# Substitutions in a nanobody against a peptidase C39-like protein

The target was a peptidase C39-like domain-containing protein from Streptosporangiaceae: MFRLAVALALAAATWIASSAPADAATSYKLNFTQQSQQYSNWCWAATGNSVAAYYGYSYSQNQFCNLAFNRGVNTSCPNNQATLGNDQTAFRQIGINPGVYVYDYLTYAAIVREIDAERPIMARIQWTSGGGHMEVIYGYDKTSSYVYWGNPWPSSTRYNWSTYSYYVSNSSFFWTHSLDYIGA

The starting binder was a 126-residue nanobody: QVQLVESGGGLVQAGGSLRLSCAASGNIPRIALVGWYRQTPGSQRELVATIIWFKYGPAGNTNYVDSVKGRFTISGDNAKNTVYLQMSSLKPEDTAVYYCNLLMPTPDGISHYDYWGQGTQVTVSS

The site combined target strand residues, including Tyr101, Gln126 and Phe174 through His177, with loop residues such as Thr83, Tyr103 through Tyr105, and Ser169. All three of the nanobody's binding loops (CDRs) touched it. Numbering is sequential along each chain and follows no antibody scheme. All structures and outcomes here were computed, and none was confirmed by experiment.

## Round 1: Phe54Glu

Phe54 in CDR2 rested against the target's Tyr105, Val168 and Ser169. With Phe54Glu, the nanobody ranked far below the starting design as a predicted binder, and no reliable pose emerged. Glutamate probably gave up the ring's packing while bringing a negative charge near target Asp104.

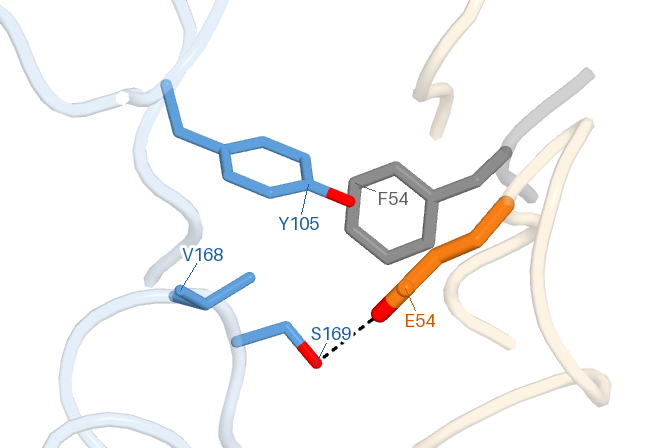
Phe54Glu beside target Tyr105, Val168 and Ser169, with the old side chain in gray, the new one in orange and target residues in blue. The close-ups each come from a single predicted structure, whose polar contacts are dashed; the description keeps to bonds found in a majority of the models.

## Round 2: Pro105Tyr

The binder's Pro105, in CDR3, lay against target Thr176 and made a backbone hydrogen bond to target Tyr103. Judged against the starting design, Pro105Tyr greatly diminished predicted binding. The variant could not be placed with confidence. Proline restricts the backbone, so a bulky tyrosine may have both loosened the loop and crowded the site.

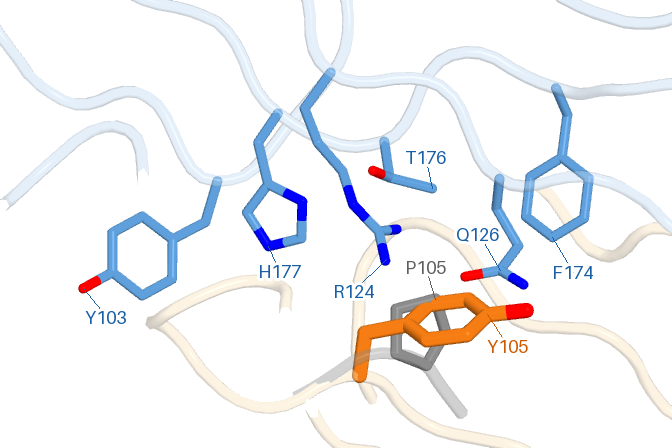
Pro105Tyr among target residues including Tyr103, Gln126, Thr176 and His177.

## Round 3: Ile52Ala

Ile52 in CDR2 touched target Ser169 and Phe174. The Ile52Ala variant was predicted to keep about the same affinity, and it was not carried forward. Alanine only grazed those residues, but the binder's framework residues Asn61 and Asn63 gained packing against target Ser169 and Ser171, respectively, which may have compensated.

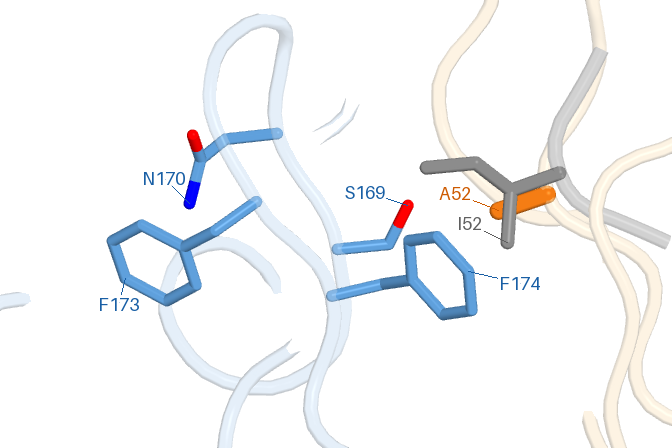
Ile52Ala near target Ser169, Asn170, Phe173 and Phe174.

## Round 4: Ile52Ser

The same isoleucine, next to target Ser169 and Phe174, was changed to serine. With Ile52Ser, the nanobody ranked below the starting design in modelled binding, and its pose was uncertain. Since alanine had been tolerated, small size was an unlikely explanation. A hydroxyl is costly to bury without a partner and may have suited this partly aromatic patch poorly.

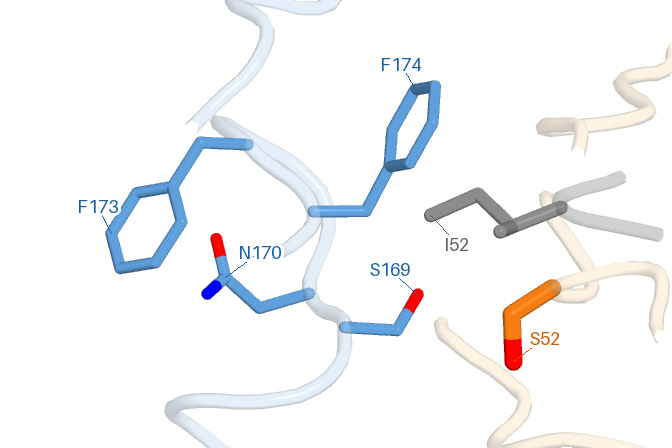
Ile52Ser near target Ser169, Asn170, Phe173 and Phe174.

## Round 5: Pro107Tyr

Pro107 in CDR3 leaned on target Tyr103, with a backbone hydrogen bond to target His177. Compared with the starting design, Pro107Tyr improved predicted binding, making this the best design so far.

Tyrosine kept both interactions and added packing and a backbone hydrogen bond with target Tyr101. Its broad ring likely made better use of the two target tyrosines, outweighing the contacts that binder Ile31 lost with target Asp104 and Thr176.

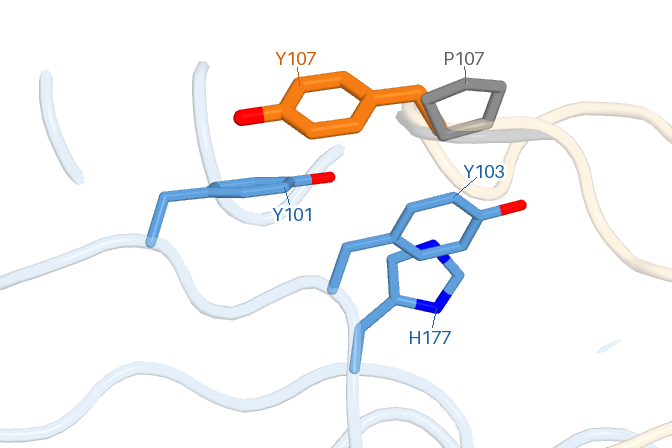
Pro107Tyr with target Tyr101, Tyr103 and His177.

## Round 6: Leu33Pro

In the design now carrying Tyr107, Leu33 of CDR1 sat against target Thr128 and Phe174. The Leu33Pro variant was predicted to lose a great deal of affinity and had no dependable pose. Proline lacks both leucine's reach and a backbone NH, so packing and local structure may have suffered together.

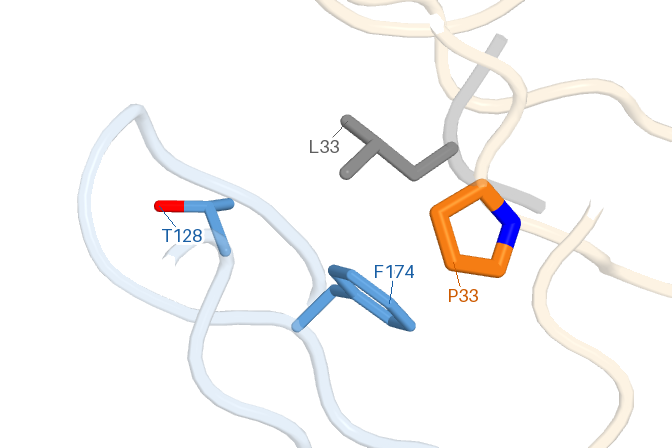
Leu33Pro beside target Thr128 and Phe174.

## Round 7: Leu33Thr

Threonine was next to replace the leucine facing target Thr128 and Phe174. With Leu33Thr, predicted binding ranked far below that of the best design so far. Again no convincing complex formed. Threonine was probably too short and polar to cover the target's phenyl ring.

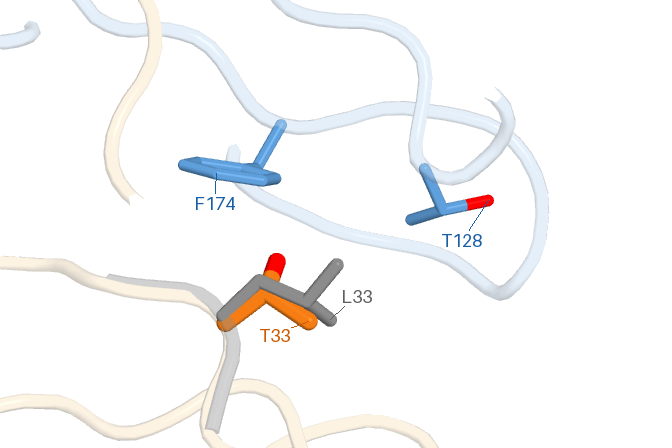
Leu33Thr laid onto the earlier design's pose, with target Thr128 and Phe174.

## Round 8: Thr106Trp

Thr106 in CDR3 made a backbone hydrogen bond to target His177. Judged against the best design so far, Thr106Trp sharply weakened computed binding. The pose was too uncertain to read contacts from, but the large indole may have kept the loop from lying close to the target strand.

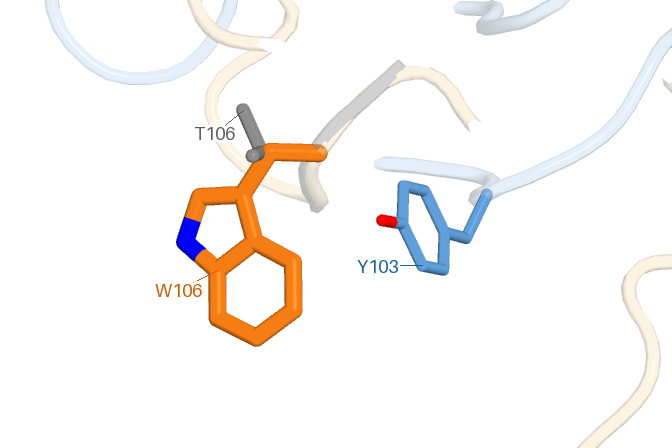
Thr106Trp near target Tyr103.

## Round 9: Leu33Ile

Binder Leu33, still against target Thr128 and Phe174, was exchanged for its isomer. The Leu33Ile variant was expected to lose affinity, though less than the proline and threonine variants, and it also lacked a trustworthy pose. Isoleucine is similarly hydrophobic but branches closer to the backbone, which suggested that leucine's shape mattered too.

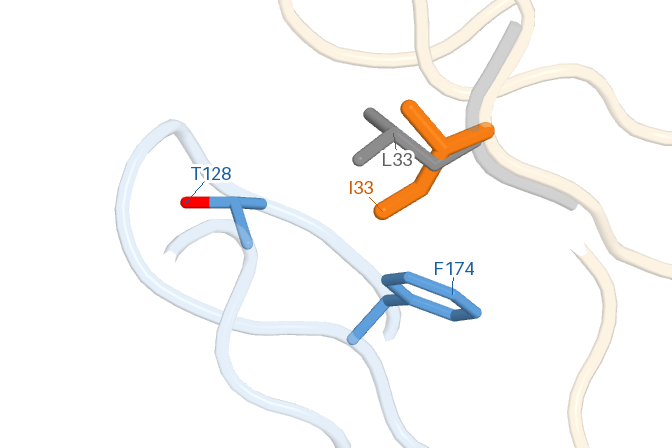
Leu33Ile beside target Thr128 and Phe174.

## Round 10: Ile52Phe

At this stage, binder Ile52 contacted target Thr128, Ser169 and Phe174. With Ile52Phe, the nanobody ranked alongside the best design so far in predicted binding, so isoleucine stayed.

The ring gave up Thr128 but reached target Tyr105 and Val168. Other contacts came and went: binder Ile31 regained target Asp104 and Thr176, for example, while binder Phe54 lost target Ser169. The gains and losses apparently cancelled.

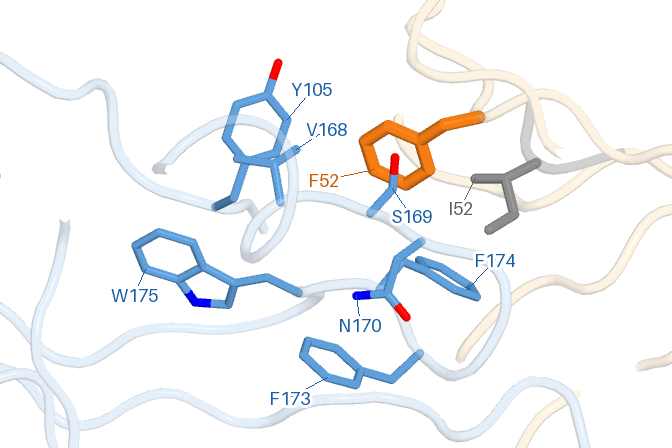
Ile52Phe among target residues including Tyr105, Val168, Ser169 and Phe174.

## Round 11: Thr106Ile

Binder Thr106, with its backbone bond to target His177, was changed to another beta-branched residue. Relative to the best design so far, Thr106Ile diminished predicted binding. Isoleucine hardly reached His177, and the neighboring backbone hydrogen bonds from binder Pro105 to target Tyr103 and binder Tyr107 to His177 disappeared. As with tryptophan, a larger side chain seemed to unseat this stretch of loop.

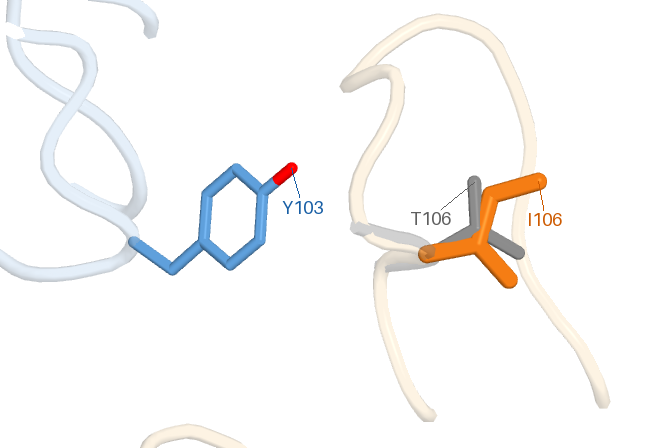
Thr106Ile near target Tyr103.

## Round 12: Ile110Ala

Ile110 in CDR3 lay across target Gln81, Ala82 and Thr83. The Ile110Ala variant was predicted to gain substantial affinity and became the best design so far.

Alanine only brushed Gln81 and Thr83, while binder Ile31 recovered its contacts with target Asp104 and Thr176. Isoleucine may have been a wedge against this largely polar loop, and trimming it may have let the nanobody settle better elsewhere.

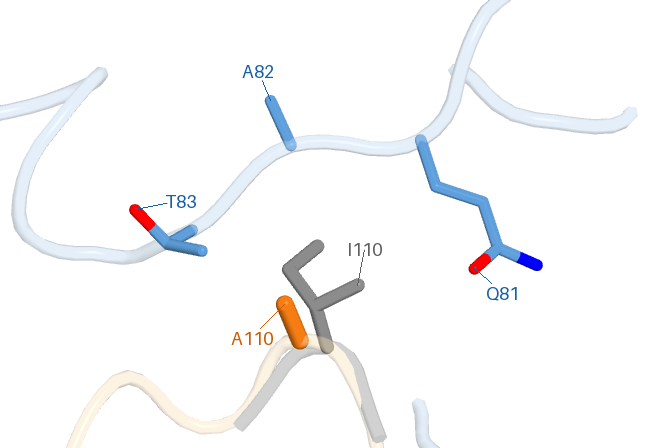
Ile110Ala with target Gln81, Ala82 and Thr83.

## Round 13: Phe54Arg

In the binder carrying Tyr107 and Ala110, Phe54 still touched target Tyr105, Val168 and Ser169. With Phe54Arg, the nanobody ranked far above the best design so far in modelled binding, and the substitution was kept.

Arginine formed a salt bridge with target Asp104 and both packed against and hydrogen-bonded to Tyr105. Binder Ile31 and Ile52 also reached Tyr105. In exchange, binder Arg30 lost its own bridge to Asp104, and binder Leu33 and Asn61 lost interactions with target Thr128 and Ser169, respectively. Together with the glutamate result, this suggested a preference for positive charge on a side chain long enough to pack as well.

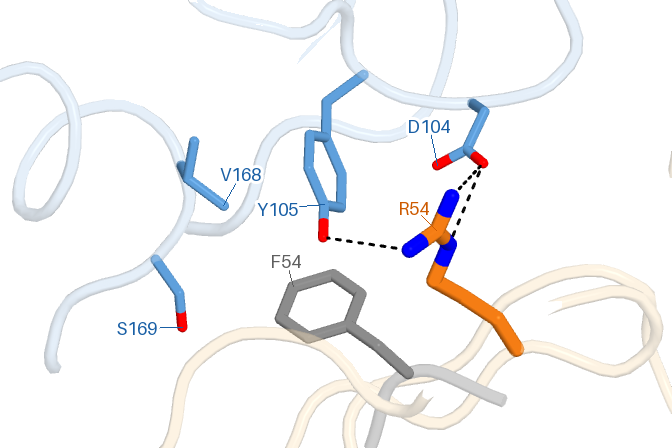
Phe54Arg with target Asp104, Tyr105, Val168 and Ser169.

## Round 14: Arg30Tyr

Arg30 in CDR1 now rested on target Tyr103. Judged against the best design so far, Arg30Tyr greatly reduced predicted binding. Tyrosine found no lasting contact with the target. Although hydrogen bonds appeared elsewhere, binder Ile31, Ile52 and Tyr107 lost their packing with target Phe174, Val168 and Tyr103, respectively. Even without its salt bridge, the flexible arginine seemed to support the surrounding interface.

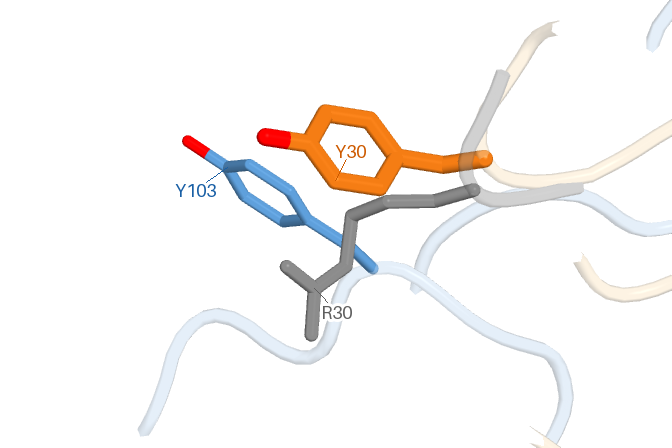
Arg30Tyr near target Tyr103.

## Round 15: Leu103Ile

The binder's Leu103, in CDR3, met target Gln126, Thr128 and Phe174. The Leu103Ile variant was expected to retain about the same affinity and was not adopted. Isoleucine touched the same residues, although binder Ile31 lost Phe174. Branching appeared to matter less here than at binder position 33.

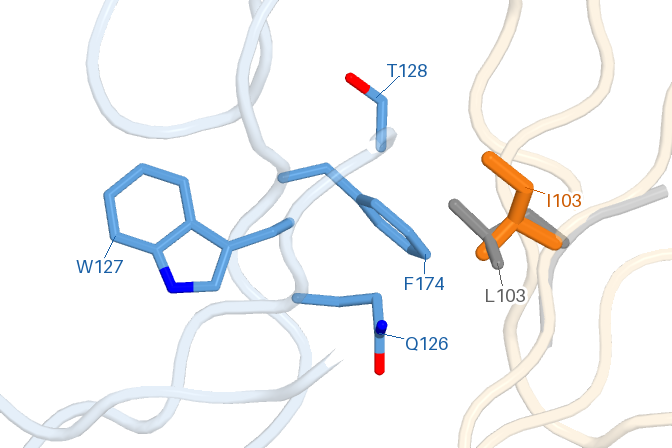
Leu103Ile with target Gln126, Trp127, Thr128 and Phe174.

## Round 16: Pro105Leu

Binder Pro105 now sat against target Thr176 and His177. With Pro105Leu, predicted binding fell far below that of the best design so far.

Leucine touched target Gln126 and Thr176 and made a backbone hydrogen bond to target Tyr103, but the whole pose shifted. Despite some new contacts elsewhere, binder Ile31 lost target Asp104 and Tyr105, and binder Ile52 also lost Tyr105. Like the earlier tyrosine substitution, this suggested that the compact, rigid proline helped set the nanobody's orientation.

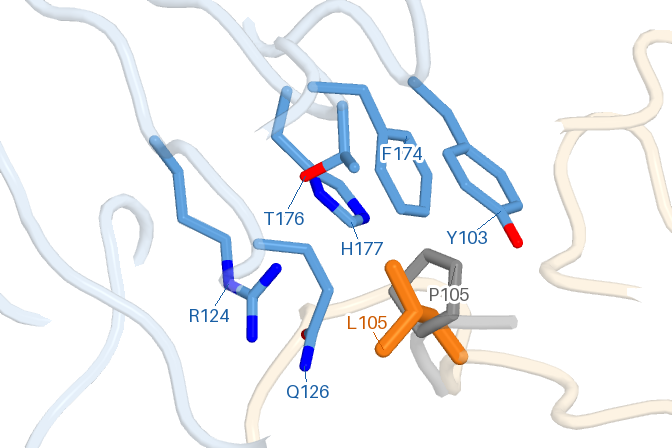
Pro105Leu among target residues including Tyr103, Gln126, Thr176 and His177.

## Round 17: Ile31Asn

Ile31 in CDR1 was nestled among target Asp104, Tyr105, Phe174 and Thr176. Compared with the best design so far, Ile31Asn severely weakened computed binding and left no credible pose. A polar amide was probably a poor replacement for hydrocarbon next to two aromatic rings.

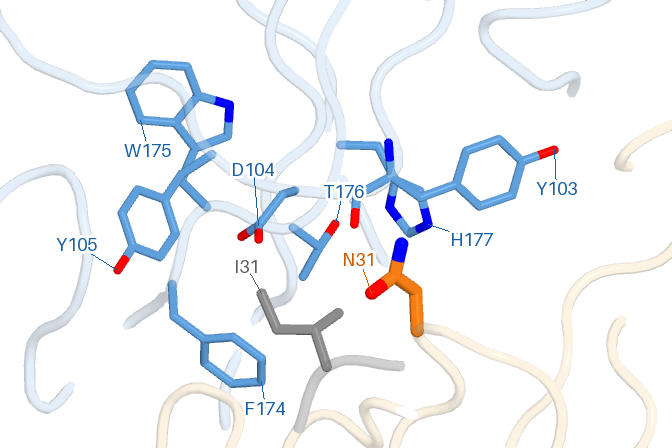
Ile31Asn among target residues including Asp104, Tyr105, Phe174 and Thr176.

## The resulting design

The best design overall came from round 13 and combined Pro107Tyr, Ile110Ala and Phe54Arg. Its predicted binding was far better than that of the starting design, and its interface was modelled with confidence.

Its sequence was: QVQLVESGGGLVQAGGSLRLSCAASGNIPRIALVGWYRQTPGSQRELVATIIWRKYGPAGNTNYVDSVKGRFTISGDNAKNTVYLQMSSLKPEDTAVYYCNLLMPTYDGASHYDYWGQGTQVTVSS

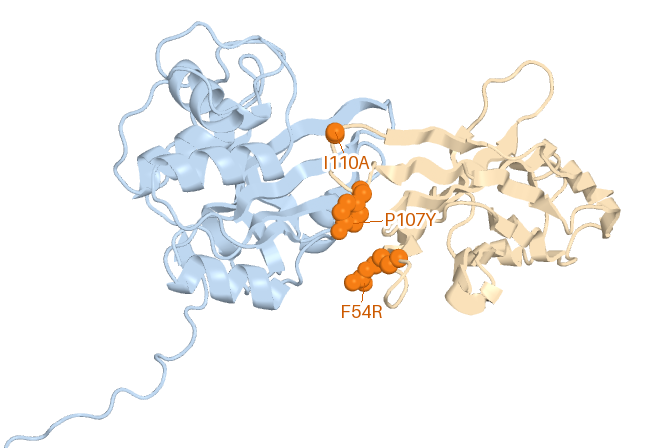
The whole final complex, with the target in pale blue, the binder in pale orange and the side chains that differ from the start as orange spheres.

## What this target wants from a binder

The predictions favored hydrophobic packing around target Phe174, supplied by binder Ile31 and Leu33. Polar replacements were costly at both, and position 33 did not even accept isoleucine. Nearby binder positions were more forgiving: 103 took leucine or isoleucine, and 52 took nonpolar side chains from alanine to phenylalanine, but not serine.

Near target Tyr103, Asp104 and Tyr105, the predictions favored arginine at binder positions 30 and 54, and strongly disfavored tyrosine at 30 and glutamate at 54.

In CDR3, they favored keeping Pro105 and Thr106 over every bulkier residue tried, which probably preserved the backbone hydrogen bonds from binder Tyr107, Asp108 and Gly109 to target His177, Tyr101 and Arg124. They also preferred an aromatic tyrosine at binder position 107, against target Tyr103, and a small alanine at binder position 110, even though isoleucine had touched more of the target loop there.